Biochemist: The target is a CdiI immunity protein domain-containing protein from Streptomyces buecherae, possibly just one domain of it: MDGAGVRTLTSLVRCEGGNVASLVERARVVSGGLIEEVVYFTRADAVDVLIQFLAGQLSADDFSDWAEAVHVLDTIGVEEDFDDLLIQFLFEISTPELFWEVNEDVGRRWLDRMRPSM

The starting design is an 85-residue minibinder: SSKEAREFRKATKKVRDRIIEVGKTDPNVSPEDAAVLNKLMGNAIMKYEPRSLEELLAVAKEHPEDFEKYAGVMIRVLNEVIAAQ

The two are predicted to dock like this:
């Protein structure tokens, strides 16, 4: 994958502002049928996107759509040693029908879980 | 592996969608019943940590009380989705 593709996937992972549907579509196009992990989703990325959601910059539906894309694209891996945490986060946010409605309380609980334990 | 976990979660989403459809098309299952069953499936996934739809099917057969009155619907839908794989 070339540098423009890497930048596209990085923009999705960080949920870089404003248009989740566009981020998701572009990421699907550059990923194609690739099964190689190219970029990695981290706890820092999760914190950044949770802050966007809690600040009212993402709708619950957009947050769920973002989580779905990050979770299912084979070109996006997860931070080493935090795969159980990060995969569960993506699963719960993308699948409110099984778990919880994506709301402020859910967002705050996940933000607390992403930060280092005191 | 993270790929195995990802594939199980994708398969689970197909089951969720099928349950929602059953709530729209089966006269004995309301949309509200379907929503409850989806929540019960989520609870079972958290409790038993199945790694496949086949393991989740086994959970539904061994612990029908965890699915309340919807265990039969759960087993039917799981069989349908497994057969379609």
């Amino acid at each position: 994958m070339d540098g423009a593709g890497v930048r596209t996937l990085t923009s999705l992972v960080r949920c870089e502002g404003g248009n989740v549907a566009s981020l998701v579509e572009r990421a699907r196009v550059v990923s194609g049928g690739l099964i190689e992990e190219v970029v990695y989703f981290t706890r820092a990325d999760a914190v950044d996107v949770l802050i966007q959601f809690l600040a009212g910059q993402l709708s619950a539906d957009d947050f769920s759509d973002w989580a779905e894309a990050v979770h299912v694209l084979d070109t996006i891996g997860v931070e080493e040693d935090f795969d159980d945490l990060l995969i569960q986060f993506l699963f719960e946010i993308s699948t409110p029908e099984l778990f919880w409605e994506v709301n402020e309380d859910v967002g705050r609980r996940w933000l607390d879980r992403m930060r280092p334990s005191m | 592996s993270s790929k195995e976990a990802r594939e199980f979660r994708k398969a689970t989403k197909k089951v969720r969608d099928r349950i929602i459809e059953v709530g729209k098309t089966d006269p004995n299952v309301s949309p509200e019943d379907a929503a409850v069953l989806n929540k019960l499936m989520g609870n079972a996934i958290m409790k038993y940590e199945p790694r496949s739809l086949e393991e989740l099917l086994a959970v539904a057969k061994e612990h029908p009380e965890d699915f309340e009155k919807y265990a039969g619907v759960m087993i039917r839908v799981l069989n349908e989705v497994i057969a379609a794989q």

Where do they meet?

Structural biologist: The binder's first helix lies against a helical surface of the target that includes E68, H71, V72, I87 and F91. Its second helix meets F91 and a target loop bearing E97, L98 and F99. The site thus mixes hydrophobic and acidic side chains. Every structure and change in binding here is predicted, not measured.

Biochemist: I'm curious whether N38E leaves the target bound more firmly than the starting design does.

Structural biologist: No, less firmly, by prediction. In the binder's second helix, N38 rests against target L98. Glutamate gives up that contact and brings a negative charge near target E97, which may repel it. Binder R16 also loses touch with L98.

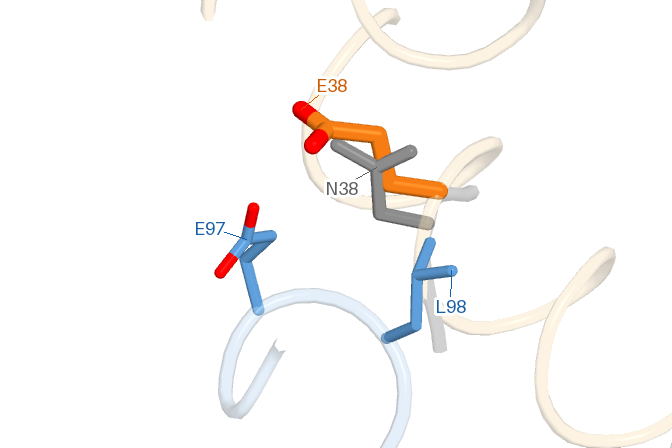
N38E is shown with the old side chain in gray, the new one in orange, and target E97 and L98 in blue. Throughout, dashed lines are the polar contacts of just the one model drawn; only those that persist from model to model count as bonds in the text.

Biochemist: What is the net effect on binding of N38Y?

Structural biologist: A large predicted loss. Asparagine sits against target L98, but the tyrosine mutant cannot be placed reliably on the target, so there are no new contacts to interpret. The ring may be too bulky.

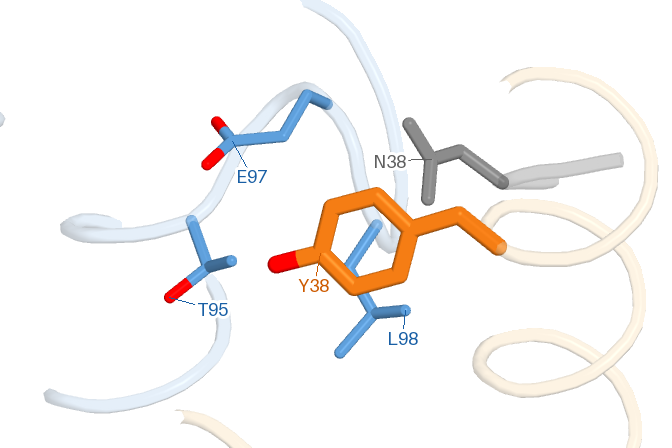
N38Y is shown with target T95, E97 and L98.

Biochemist: How would you rate N38R?

Structural biologist: Most likely harmful, the prediction says. Arginine only grazes target E97 and L98. A positive charge might seem suited to E97, but the long side chain apparently fits less well than asparagine.

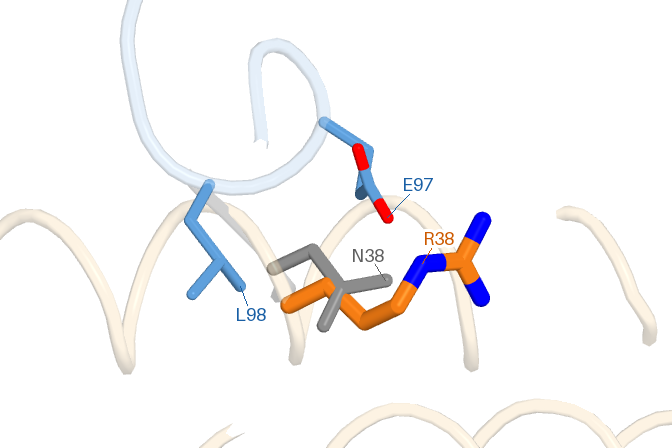
N38R appears beside target E97 and L98.

Biochemist: Does K39R make this a weaker binder?

Structural biologist: No, predicted binding is about the same. K39, in the second helix, hydrogen-bonds to the target backbone at P96 and F99 and lies against E97. Arginine keeps only the bond to F99, suggesting the other contacts add little. Lysine stays.

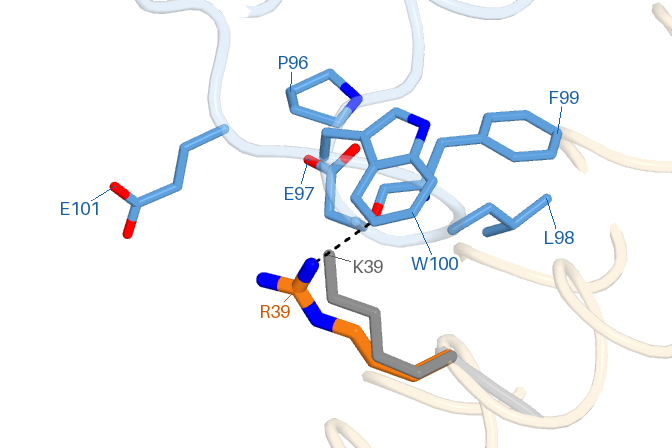
K39R is shown with the target stretch from P96 to E101.

Biochemist: Would N38W hold the target more firmly?

Structural biologist: No, far less firmly, as modelled. No dependable arrangement of the complex emerges. Presumably the spot that asparagine occupies beside target L98 cannot take a large ring.

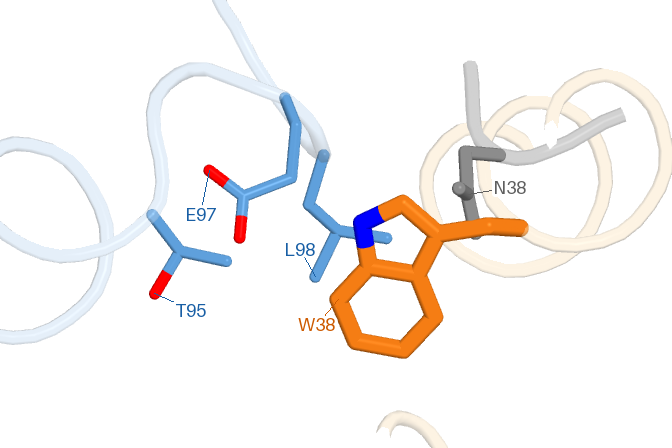
N38W appears with target T95, E97 and L98.

Biochemist: What is the net effect of T12V?

Structural biologist: A predicted gain, making this the best design so far. Both side chains reach from the first helix to target F91. Valine swaps threonine's hydroxyl for a methyl, which probably suits the aromatic ring better. Nearby, binder K13 trades contact with target T95 for H71, and binder R9 leaves H71.

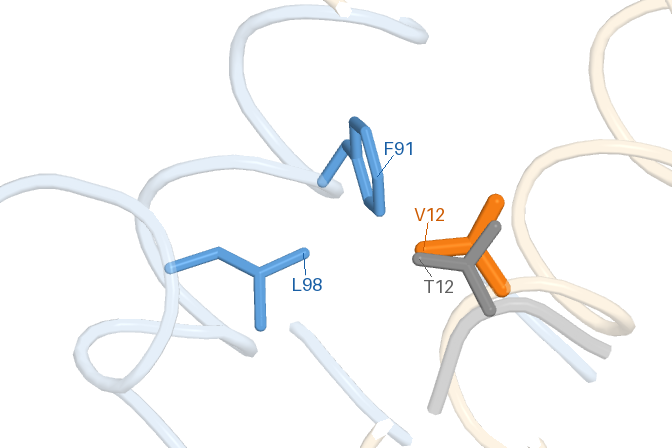
T12V is shown beside target F91 and L98.

Biochemist: Rate R9G, added on top of T12V.

Structural biologist: Beneficial, by prediction, and it is carried forward. R9, in the first helix, lies against target I87 and F91 and hydrogen-bonds to Q88, whereas glycine merely brushes H71 and F91. Contact with target T95 passes from binder R16 to K13. The contacts don't readily explain the gain; perhaps a charged side chain is costly on this hydrophobic patch.

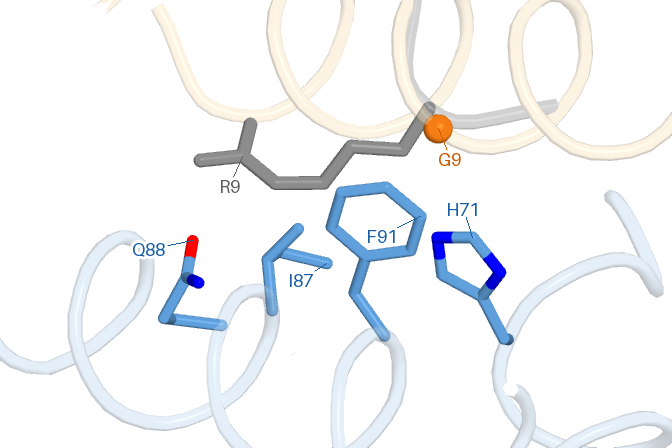
R9G appears with target H71, I87, Q88 and F91.

Biochemist: Does G42A weaken the R9G/T12V design?

Structural biologist: Yes, it is predicted to be much weaker. G42, in the second helix, skims target L98 and F99, and alanine presses a methyl against L98. Although binder R6 and K39 gain hydrogen bonds to the target backbone, I suspect the loop needs the space that glycine leaves.

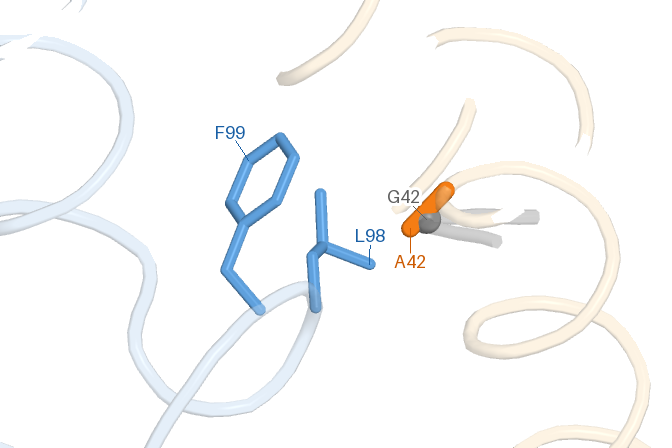
G42A is shown beside target L98 and F99.

Biochemist: Does I45L grip the target more firmly than the best design so far?

Structural biologist: No, about as firmly, in the prediction. In this design I45, on the second helix, makes only glancing contact with target L98 and F99. Leucine reaches target F91, as does binder K13, without evident benefit. Isoleucine stays.

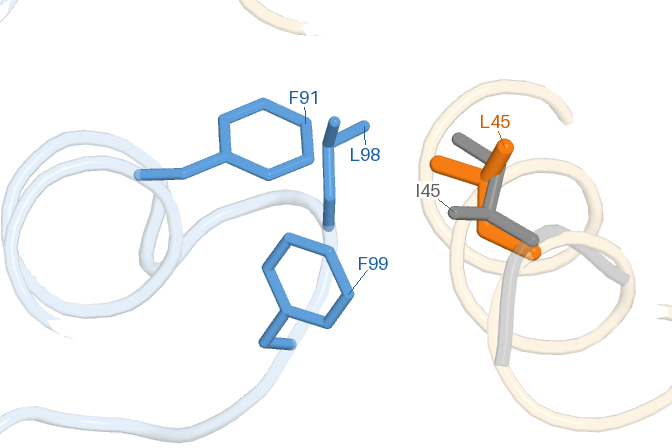
I45L appears with target F91, L98 and F99.

Biochemist: What does N38G do to binding overall?

Structural biologist: It has essentially no computed effect, so N38 remains. Glycine hardly reaches target E97 and L98. Binder R16 loses L98 but gains a salt bridge to target E68, and binder R6 adds bonds to the target backbone. Asparagine's own contact with L98 seems dispensable, so the earlier losses here may mostly reflect size.

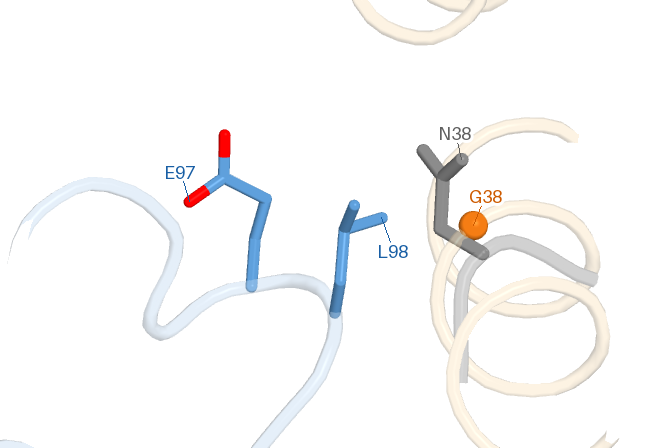
N38G is shown with target E97 and L98.

Biochemist: How do you rate R16Y?

Structural biologist: Very harmful, going by the prediction. R16, in the first helix, lies along target E97 and L98 and forms a salt bridge with E97. Tyrosine still touches E97 but cannot pair with its charge, a likely cause of the loss. Binder K13 also stops packing against target E68, H71 and T95.

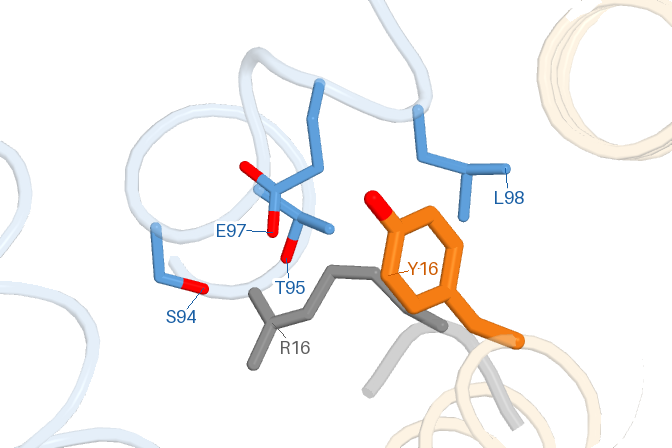
R16Y appears beside target S94, T95, E97 and L98.

Biochemist: Is the M41I mutant a weaker binder?

Structural biologist: No, modelled binding is about unchanged. M41, in the second helix, leans on target L98, which the shorter, branched isoleucine scarcely reaches. Binder R16 gains a bond to the backbone of target S94, while binder K13 loses target T95. Methionine is kept, though its contact looks nonessential.

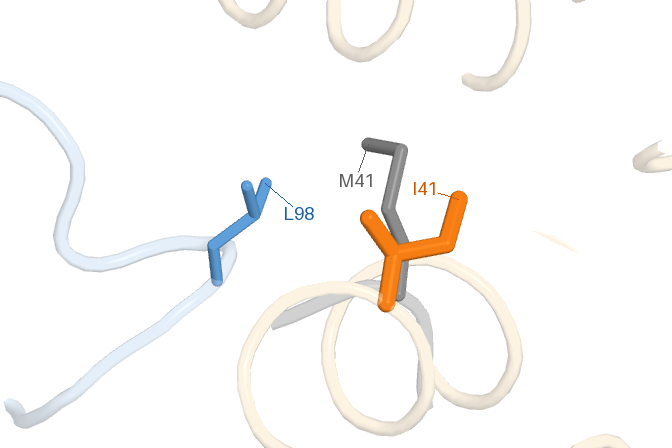
M41I is shown next to target L98.

Biochemist: I wonder whether G9Y leaves the target more firmly bound.

Structural biologist: No, it is expected to hold about as firmly. Tyrosine covers target I87 and F91, where glycine offers almost nothing, and binder R6 gains hydrogen bonds. Since a large ring does as well as no side chain, the earlier gain probably comes from removing arginine more than from making room. Glycine stays.

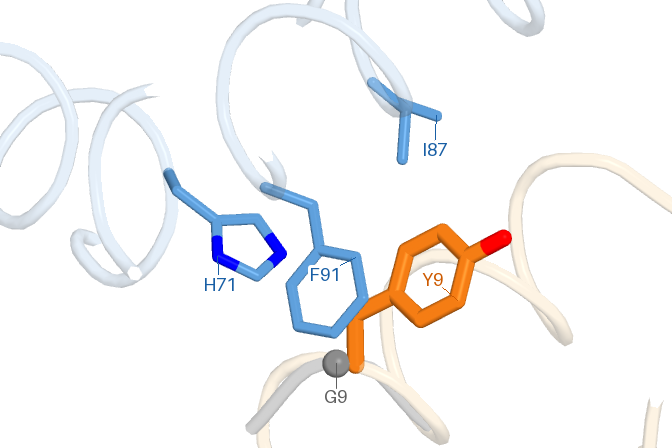
G9Y appears with target H71, I87 and F91.

Biochemist: What is the net result of G42Y?

Structural biologist: A large loss in predicted binding. Where glycine just skims the loop, tyrosine meets target T95, E97 and L98, and the binder shifts. Binder S2 picks up target D84, but V12 leaves target F91 and R16 no longer lies against target E97. The ring seems to pry the binder out of position.

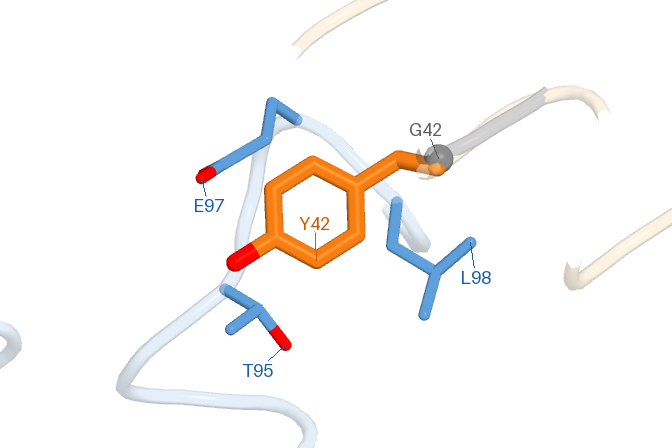
G42Y is shown with target T95, E97 and L98, with the old binder laid onto the new pose.

Biochemist: And your rating of G42W?

Structural biologist: Harmful, as computed. Tryptophan also reaches target T95, E97 and L98 and displaces the binder, separating V12 from target F91 and K13 from target H71 and T95. The contacts don't explain why it costs less than alanine or tyrosine.

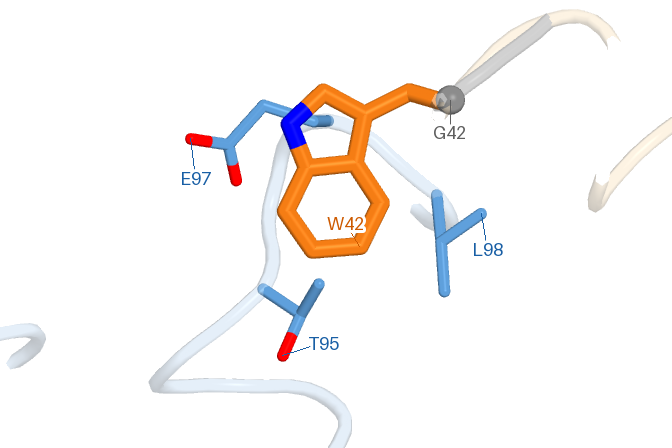
G42W appears with target T95, E97 and L98, with the old binder superimposed on the new pose.

Biochemist: Does I45K weaken binding?

Structural biologist: Yes, greatly, according to the prediction. Isoleucine only brushes target L98 and F99, while lysine lies against F91 and hydrogen-bonds to Q88. That bond probably cannot repay the cost of drawing a charge out of water into hydrophobic surroundings, where leucine is tolerated.

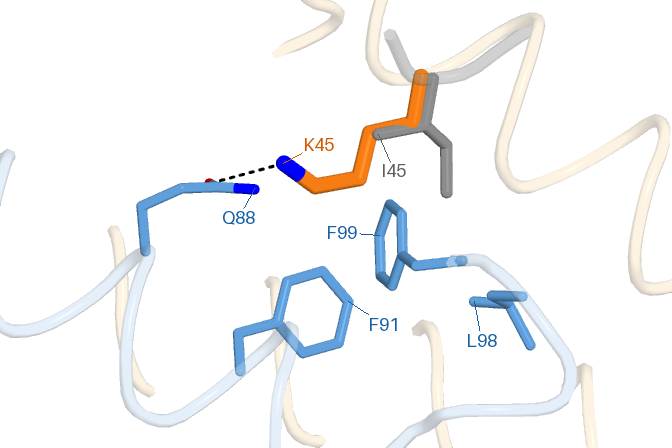
I45K is shown with target Q88, F91, L98 and F99.

Biochemist: Is the target held more firmly with G42I?

Structural biologist: No, the predicted hold is far weaker. Isoleucine presses on target L98 and F99, which glycine only skirts, while binder M41 loses L98 and binder M46 loses F99. It appears to act as a wedge between helix and loop.

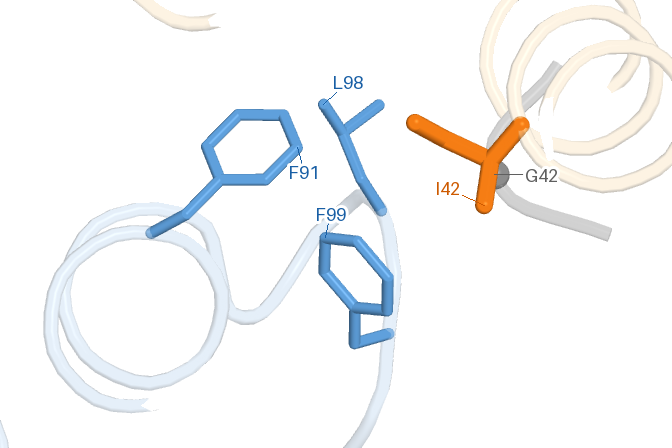
G42I appears beside target F91, L98 and F99.

Biochemist: What is the net effect of altering the best design so far with K13I?

Structural biologist: A gain in predicted binding, so the substitution is kept. K13, in the first helix, contacts target E68, H71 and T95, with a salt bridge to E68 and hydrogen bonds to H71 and S94. Isoleucine retains just the packing against E68 and T95, while binder R6 gains hydrogen bonds with target V70, H71 and L73. Lysine's polar bonds may not offset the cost of shedding water, and a compact nonpolar side chain may let the helix settle better.

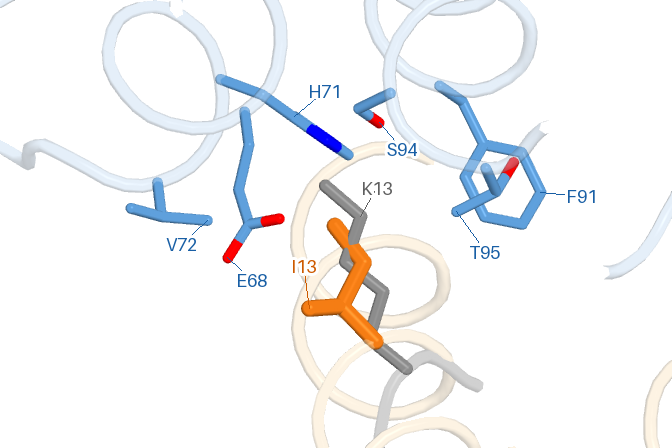
K13I is shown with target E68, H71, V72, F91, S94 and T95.

Biochemist: With K13I in place, rate V12W.

Structural biologist: It is predicted to be very harmful. Valine touches target F91, and tryptophan spreads further, onto T95 and L98. Meanwhile binder R16 loses L98, binder N38 loses target E97, and the backbone of binder R6 loses its bond to target H71. The ring probably crowds its neighbors, and valine stays.

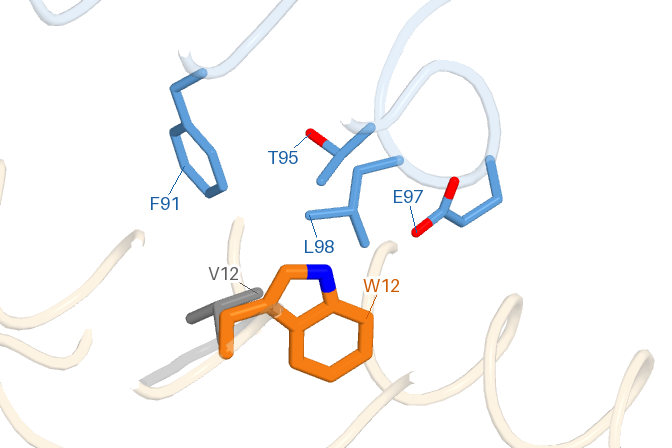
V12W appears with target F91, T95, E97 and L98.

Biochemist: Which design comes out best overall?

Structural biologist: R9G/T12V/K13I, which has a confidently modelled interface and is predicted to bind far better than the starting design. Its sequence is: SSKEAREFGKAVIKVRDRIIEVGKTDPNVSPEDAAVLNKLMGNAIMKYEPRSLEELLAVAKEHPEDFEKYAGVMIRVLNEVIAAQ

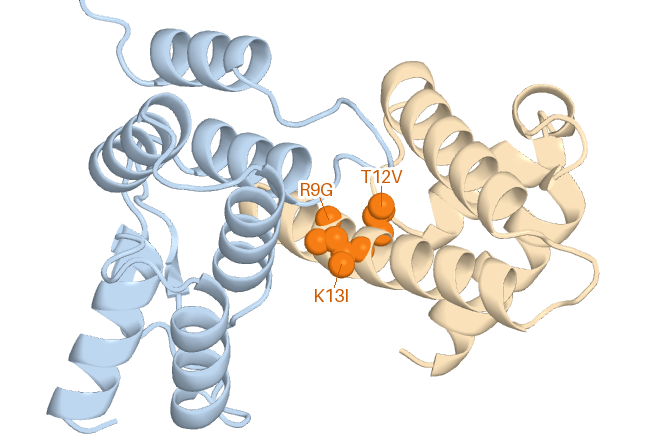
The whole final complex is shown with the target in pale blue, the binder in pale orange, and the side chains that differ from the start as orange spheres.

Biochemist: So what does this target want from a binder?

Structural biologist: On the first helix, the predictions favor modest hydrophobic side chains: valine at 12 against target F91, and isoleucine at 13 against target E68 and T95. Position 9 does better uncharged, as glycine or tyrosine. Arginine is favored at 16, where it pairs with target E68 and E97. Binder R6 bonds to the target backbone around H71, and binder M46 meets target F99 and W100, though no substitution tests either.

On the second helix, they favor room for the target loop around L98, with glycine at 42 and asparagine or glycine at 38. Lysine or arginine serves at 39, methionine or isoleucine at 41, and isoleucine or leucine at 45. They argue against adding a side chain at 42, enlarging 38, or placing tryptophan at 12, tyrosine at 16 or lysine at 45, even where the new residue touches more of the target.